Target, orotate phosphoribosyltransferase from a Crocinitomicaceae bacterium: MLKINSDKVHAKVNLKKVHEFLDDLNNYKYLFPKNKISNWESTTSSCSLKIQQLYTIDLIKISSTPNSIILKSGDKTSFKFDMQIDLENTDSDLTTAQISCQVDLNPALKMMVSKPLNELFNYMANRIEKAILSDELD

Starting binder, a 117-residue nanobody (VHH): QVQLVESGGGLVQAGGSLRLSCAASGITVSRVRMAWYRQDPGKQRALVARIRVFNYPEYDDSVKGRFTISRDNAKNTVHLQMNSLKPEDTAVYYCNAYRASEKKDYWGQGTQVTVSS

Predicted structure:
Amino acid sequence: MLKINSDKVHAKVNLKKVHEFLDDLNNYKYLFPKNKISNWESTTSSCSLKIQQLYTIDLIKISSTPNSIILKSGDKTSFKFDMQIDLENTDSDLTTAQISCQVDLNPALKMMVSKPLNELFNYMANRIEKAILSDELD
Amino acid sequence: QVQLVESGGGLVQAGGSLRLSCAASGITVSRVRMAWYRQDPGKQRALVARIRVFNYPEYDDSVKGRFTISRDNAKNTVHLQMNSLKPEDTAVYYCNAYRASEKKDYWGQGTQVTVSS
């Protein structure tokens, strides 16, 4: 069992707007490193992509509350993971966000993927404010 | 050739409402930050409201709770709903689009809003 938590990030955006952005999985495209993803497909409740032409990631939204979005891996993989995004209102226009993931991997795979996954989740968490406050798409 | 055309200005009594519209061509309002500015005689244009590409609105403190910026992607149009108008809101209002890839602002011709007491 690999457990990964991103750093807590502090976005200068109110909680309702952070939640609205993250509750639509079409928006997750803008959280991933653009130069490292391909084959993006999404709906409001699901997305899939390929990272570095190698790894397919398939996400499905399970539930959503004002402070939490719960996701799981789709059916296309031989292993399961659970993912959660937690939101906390620190001030009226300041939201703390953290991405958490649990994945069932053998020890060899755990060693290989632990660091890249942690780096990816930190990247994604740090993108939330920048994506929401973008002045132009693309 | 980006073109922004404002409409909906006019004369209204204090406490009344107006809805400004900005029709855009040559630029897609859903892909860029859009804004409304006001200009008083002899002064620089001042931001009134702005809406970013993911519909995150920002307002000048003087209009919070009274004005609402919105975007109609199907009609490629941006609106400013102006409620509870005050004589101090009297100004020329300009639509603005910012294309970050060019670092360039685009402006409409402006529409006059006059609020009488």
């Amino acid at each position: 069992m690999l457990k990964i938590n991103s750093d807590k990030v502090h976005a200068k955006v109110n909680l309702k707007k952070v939640h609205e952005f993250l509750d639509d999985l079409n928006n997750y495209k803008y959280l991933f490193p653009k130069n490292k993803i391909s084959n993006w497909e999404s709906t409001t409740s699901s997305c899939s992509l390929k990272i570095q032409q190698l790894y397919t990631i398939d996400l499905i939204k399970i539930s959503s509350t004002p402070n939490s979005i719960i996701l799981k891996s789709g059916d296309k993989t031989s292993f399961k993971f659970d993912m959660q995004i937690d939101l906390e209102n620190t001030d009226s226009d300041l939201t703390t966000a953290q991405i958490s993931c649990q994945v069932d991997l053998n020890p060899a795979l755990k060693m290989m993927v632990s660091k890249p996954l942690n780096e990816l989740f930190n990247y994604m968490a740090n993108r939330i404010e920048k994506a929401i406050l973008s002045d132009e798409l693309d | 050739q980006v073109q922004l055309v404002e409409s909906g200005g006019g004369l209204v009594q204090a406490g009344g409402s107006l809805r400004l519209s900005c029709a855009a061509s040559g630029i897609t309002v859903s892909r860029v930050r859009m804004a409304w500015y006001r200009q008083d005689p002899g002064k620089q244009r001042a931001l009134v409201a702005r809406i970013r590409v993911f519909n995150y609105p920002e307002y000048d403190d003087s209009v919070k709770g009274r004005f609402t910026i919105s975007r109609d992607n199907a009609k490629n149009t941006v609106h400013l709903q102006m409620n509870s108008l005050k004589p101090e809101d009297t100004a020329v209002y300009y639509c603005n689009a910012y294309r970050a890839s060019e670092k360039k602002d685009y402006w409409g011709q402006g529409t006059q809003v006059t609020v009488s007491s």

The site has a helical part and a loop part. The target's helices supply Lys17, Phe21, Asn27, Tyr30, Ala131, Ile132 and Leu133, a largely nonpolar surface joined by Val13 from a loop. The rest is the acidic tail of the target chain: Ser134, Asp135, Glu136, Leu137 and Asp138. In the starting nanobody, CDR2 sets Phe54 and Tyr56 against the helices, and all three CDRs meet the tail. Residues are numbered sequentially along each chain, not by an antibody scheme. All structures and binding effects here come from computation rather than measurement.

Val53Pro, in CDR2, ranks better than the starting design and is carried forward. Valine lies against target Ser134, Glu136 and Leu137 and shares a backbone hydrogen bond with Ser134. Proline gives up that bond and rests on Asp135, Glu136 and Leu137, while binder Arg33 gains a salt bridge to Asp135. The ring restricts the backbone, which may hold CDR2 in a shape that suits the tail.

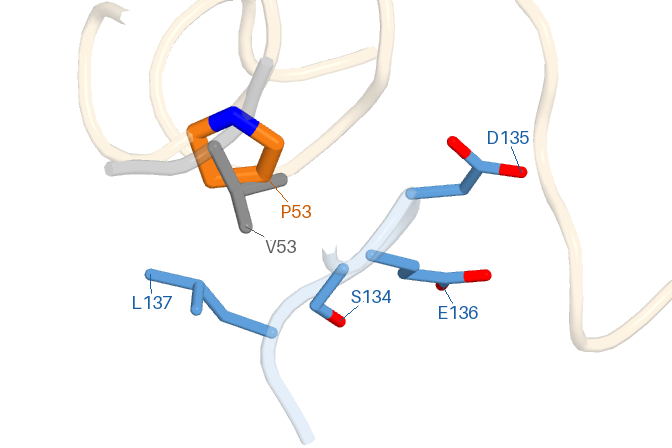
Val53Pro beside target Ser134 to Leu137, with the old side chain in gray, the new one in orange and target residues in blue. Each close-up shows one of several predicted models, with close polar atoms joined by dashes; a bond that most other predictions lack is treated as absent in the text.

Pro57Thr, further along CDR2, is predicted to boost binding and joins Pro53 in the best design so far. Neither the old nor the new residue is in steady contact with the target at this stage, so contacts do not explain the gain. An effect on the loop's conformation is possible.

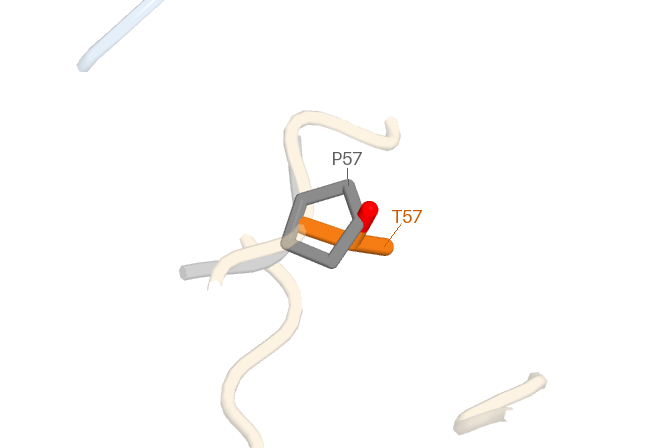
Pro57Thr, with no target residue near enough to be drawn.

Phe54Leu, in CDR2, is superior by the score. Phenylalanine spreads over target Phe21, Asn27, Tyr30, Ala131, Ile132 and Leu137. Leucine lets go of Asn27 and Ile132 but keeps the rest, suggesting that its size and shape fit this hydrophobic patch more comfortably. The best design so far now carries Val53Pro + Pro57Thr + Phe54Leu.

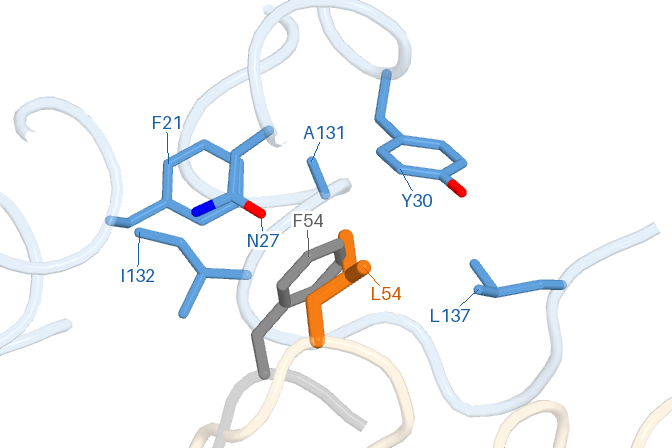
Phe54Leu among target Phe21, Asn27, Tyr30, Ala131, Ile132 and Leu137.

The Pro53Tyr mutant ranks far worse than that design. Tyrosine trades proline's contact with target Asp135 for packing and a backbone hydrogen bond at Ser134. Elsewhere, binder Arg31 loses its bond to the backbone of target Asp138, and binder Leu54 parts from target Leu137. Removing proline seems to disturb how the end of the tail is held.

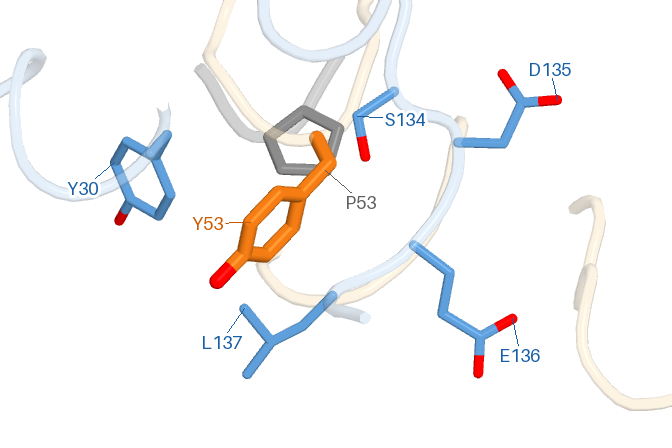
Pro53Tyr with target Tyr30 and Ser134 to Leu137.

Pro53Ile is expected to reduce affinity sharply. Isoleucine keeps proline's partners and adds target Ser134, and binder Ala100 now leans on target Glu136. In CDR1, however, Arg31 loses hydrogen bonds to the backbone of target Leu137 and Asp138, and Val32 leaves Glu136. The added packing apparently cannot make up for a looser hold on the tail.

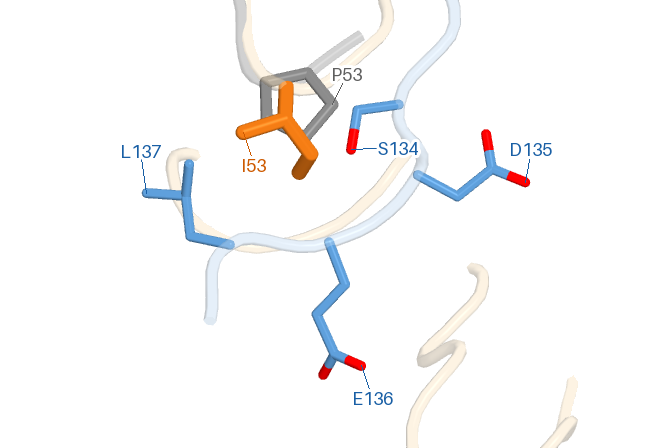
Pro53Ile next to target Ser134, Asp135, Glu136 and Leu137.

Leu54Ile is far inferior by the score, and leucine remains. Isoleucine still meets target Phe21, Tyr30 and Leu137 but no longer reaches Ala131. The two side chains are equal in size and similarly hydrophobic, so the likely cause is shape: isoleucine branches right beside the backbone, leucine one carbon further out.

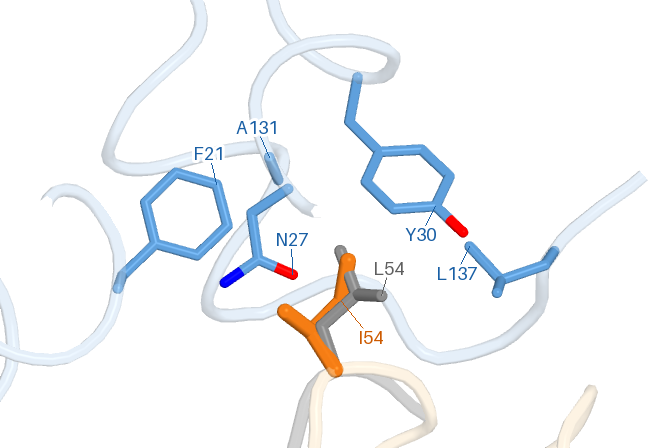
Leu54Ile among target Phe21, Asn27, Tyr30, Ala131 and Leu137.

With Pro53Asn, predicted binding is greatly reduced, so proline stays. Asparagine hydrogen-bonds to target Ser134 and the backbone of Glu136, and binder Ala100 gains packing against Glu136. Position 53 no longer touches target Asp135, though, and binder Leu54 loses target Leu137. Aromatic, branched and polar residues all trail proline here, which points to backbone shape as its likely advantage.

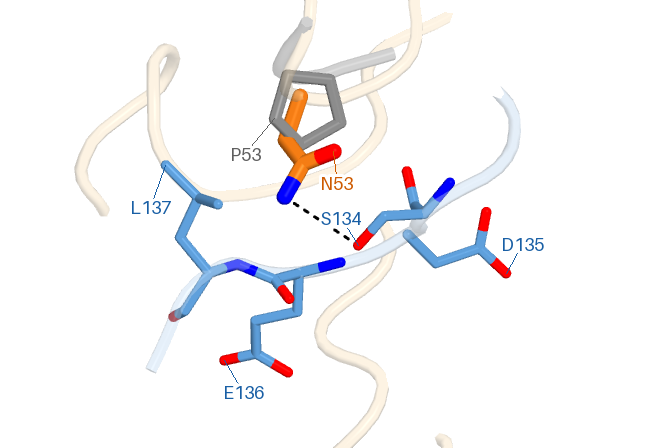
Pro53Asn alongside target Ser134 to Leu137.

Arg31Lys, in CDR1, leaves predicted binding essentially unchanged and is not adopted. Lysine keeps the backbone-to-backbone hydrogen bond with target Leu137 and lies against that residue, but lacks arginine's further bonds to the backbone of Leu137 and Asp138. Those seem dispensable, at least when another long, positive side chain stands in.

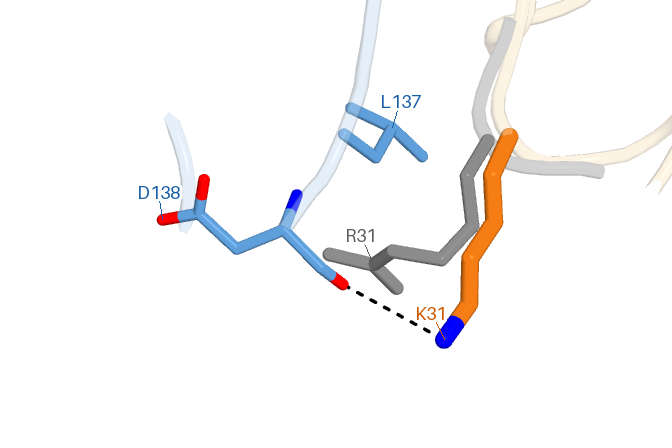
Arg31Lys near target Leu137 and Asp138.

Ala100Glu, in CDR3, ranks about level with the best design so far, which keeps alanine. The hydrogen bond from this position's backbone to target Glu136 survives, while the new carboxylate comes close to the like charge of target Asp135. Any repulsion appears to cost little, perhaps because water screens it.

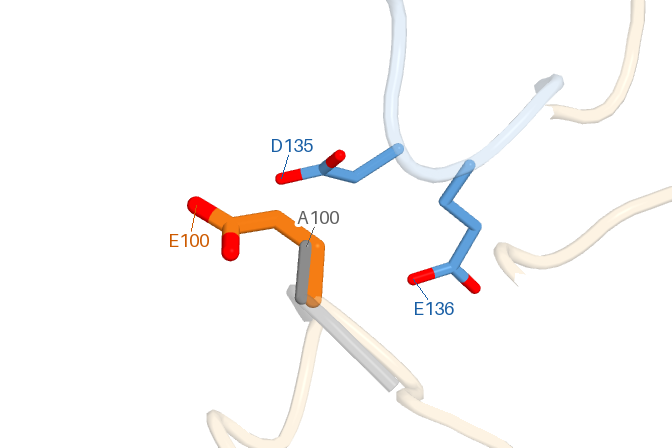
Ala100Glu with target Asp135 and Glu136.

The CDR3 mutant Tyr98Phe is neither clearly superior nor inferior by the score, and tyrosine is retained. Both rings sit against target Asp135. They differ only by the hydroxyl, so that group probably adds little to the interface.

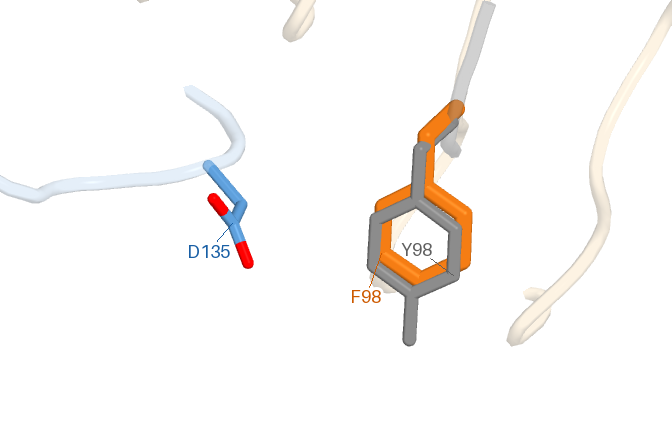
Tyr98Phe beside target Asp135.

Tyr56Arg, in CDR2, is predicted to diminish binding severely. Tyrosine nestles against target Val13, Lys17, Ile132 and Leu133, whereas arginine only grazes Asn14, Lys17 and Ile132. Losing the ring's close packing is the likely cost, and a positive charge near Lys17 may add to it.

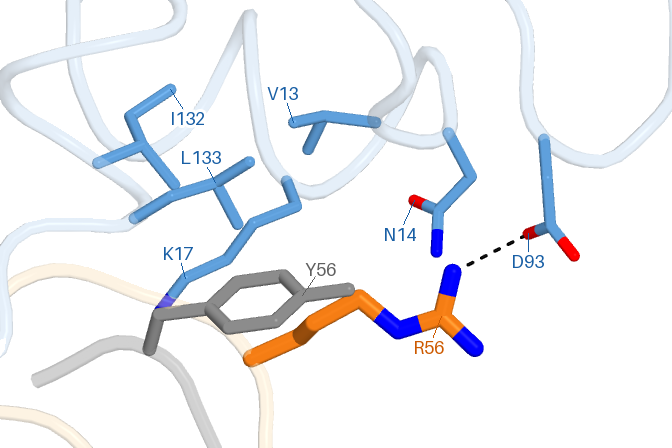
Tyr56Arg with target Val13, Asn14, Lys17, Asp93, Ile132 and Leu133.

Leu54Lys, in the same loop, ranks far worse than the best design so far. Lysine stretches along target Phe21, Tyr30 and Leu137, exchanges Ala131 for Ile132, and forms a hydrogen bond to Asn27. That bond probably does not repay the cost of drawing a charged group out of water into mostly nonpolar surroundings.

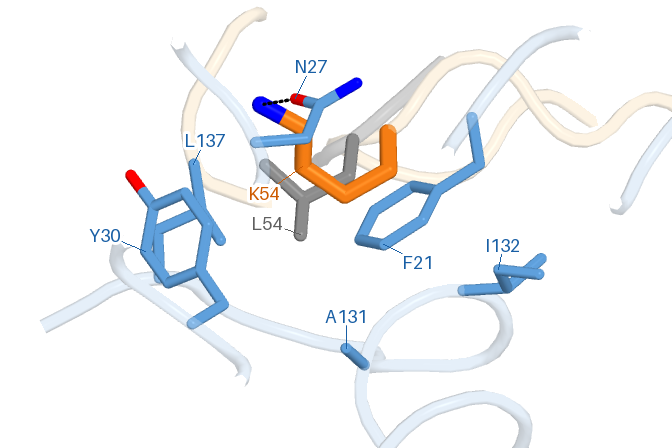
Leu54Lys among target Phe21, Asn27, Tyr30, Ala131, Ile132 and Leu137.

The CDR3 substitution Arg99Ile is expected to leave affinity about where it is, and is not carried forward. Either side chain makes only glancing contact with target Glu136. Binder Val32 also stops resting on Glu136, with no evident penalty. Position 99 seems too peripheral for its charge to matter much, even beside an acidic tail.

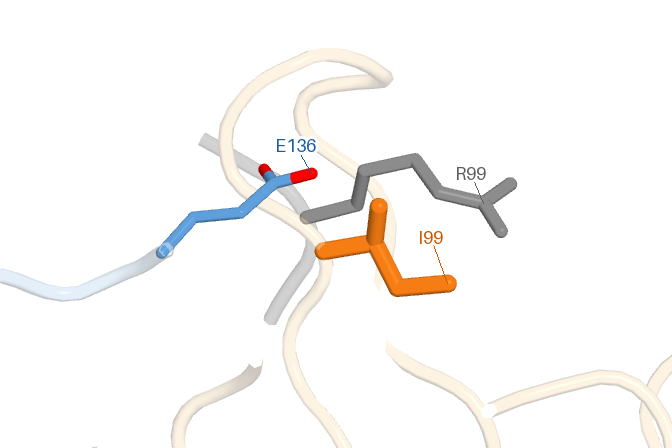
Arg99Ile near target Glu136.

For Arg33Tyr, in CDR1, predicted binding is steeply reduced. Arginine grips target Asp135 through a backbone-to-backbone hydrogen bond, close packing and a salt bridge. The tyrosine mutant cannot be placed on the target with confidence, so its contacts are unknown. Loss of the charge pair is a plausible cause, though the bulk of the ring could also contribute.

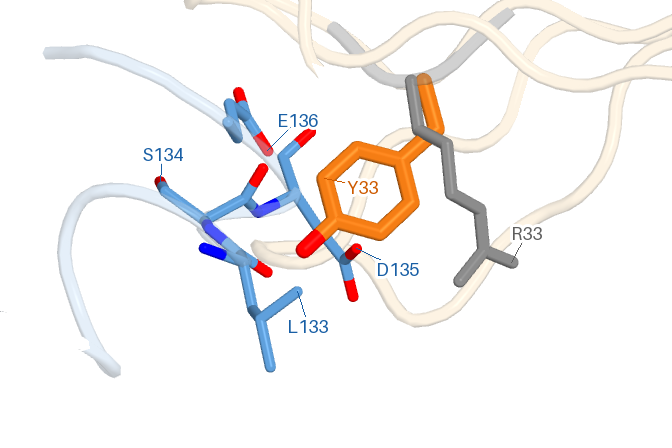
Arg33Tyr, with the mutant laid onto the earlier design's pose, beside target Leu133 to Glu136.

Ser101Phe, in CDR3, ranks about the same as the best design so far, so serine stays. Serine hydrogen-bonds to target Glu136 through both backbone and side chain. Phenylalanine keeps the backbone bond and lies across Glu136, Leu137 and Asp138, while binder Ala100 picks up contact with target Asp135. The new packing may simply offset the lost bond, or neither may count for much.

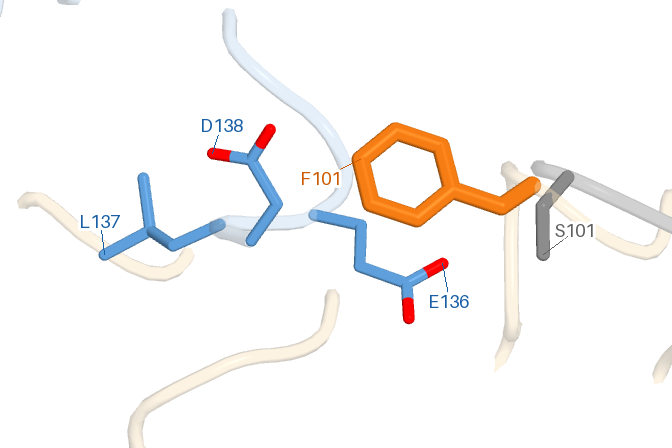
Ser101Phe with target Glu136, Leu137 and Asp138.

Leu54Tyr, in CDR2, is predicted to diminish binding greatly. Tyrosine touches all of leucine's target partners, Phe21, Tyr30, Ala131 and Leu137, and adds Ile132, so no lost contact accounts for the drop. Phenylalanine also trails leucine here, which suggests that an aromatic ring crowds the patch. The hydroxyl may be a further burden in a nonpolar setting.

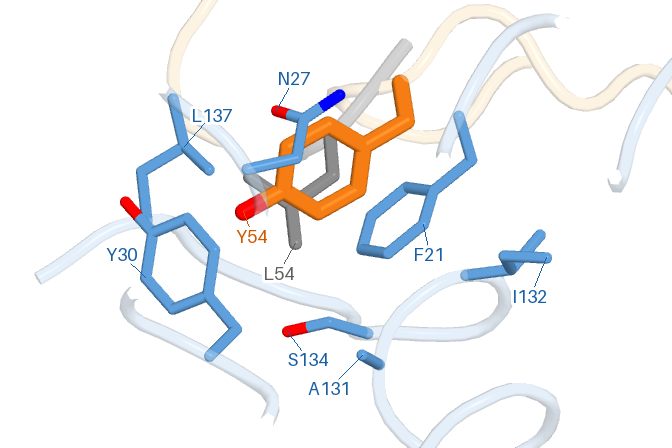
Leu54Tyr among target Phe21, Asn27, Tyr30, Ala131, Ile132, Ser134 and Leu137.

The Tyr56Trp mutant is much inferior by the score. Tryptophan meets the same target residues as tyrosine, namely Val13, Lys17, Ile132 and Leu133, so the contacts alone do not explain the result. The larger double ring may fit this surface less well, and being aromatic is apparently not enough.

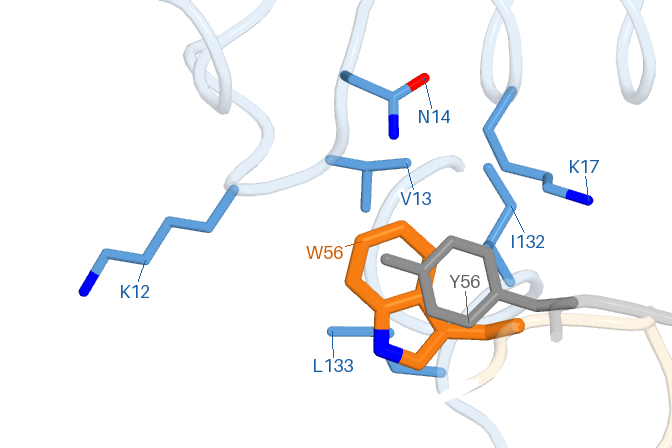
Tyr56Trp with target Lys12, Val13, Asn14, Lys17, Ile132 and Leu133.

The best design overall is Val53Pro + Phe54Leu + Pro57Thr, with every change in CDR2. It ranks far better than the starting nanobody, and its interface is predicted with confidence. In this complex binder Thr57 hydrogen-bonds to target Lys17, a contact that is not steady when threonine is first introduced.

Final binder: QVQLVESGGGLVQAGGSLRLSCAASGITVSRVRMAWYRQDPGKQRALVARIRPLNYTEYDDSVKGRFTISRDNAKNTVHLQMNSLKPEDTAVYYCNAYRASEKKDYWGQGTQVTVSS

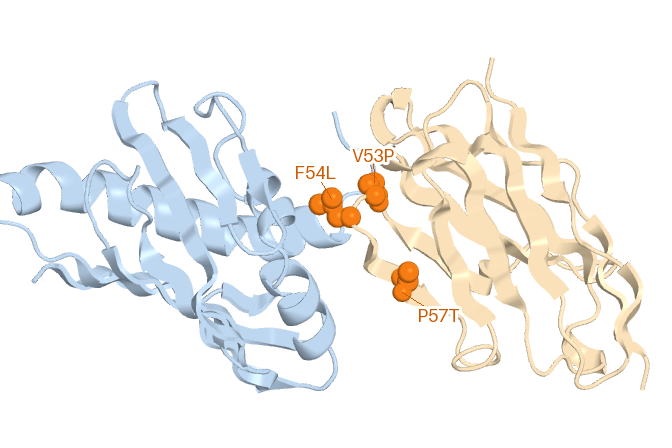
The whole final complex, with the target in pale blue, the binder in pale orange and the side chains that differ from the start as orange spheres.

Against this target, the predictions favor a binder that fits the helical surface closely and holds the acidic tail alongside it. CDR2 carries much of that interface. Position 53 is best as proline, probably for the backbone shape it imposes. Position 54 is best as leucine, set among target Phe21, Tyr30, Ala131 and Leu137, and position 56 as tyrosine, against target Val13, Lys17, Ile132 and Leu133. Threonine is preferred to proline at 57. In CDR1, the predictions favor keeping Arg33 paired with target Asp135. Binder Arg52 forms a salt bridge to the same aspartate, but no mutant tests its importance.

Binder positions 31 and 98 to 101 each accept the one substitution tried without a clear predicted gain or loss, perhaps because several of them bond to the tail through their backbone. The changes to avoid, by these predictions, are tyrosine, isoleucine or asparagine at 53, a beta-branched, positively charged or aromatic side chain at 54, arginine or tryptophan at 56, and tyrosine at 33. Extra contacts or a new hydrogen bond at 53 or 54 do not ensure better predicted binding, and the shape of the residue appears to matter more.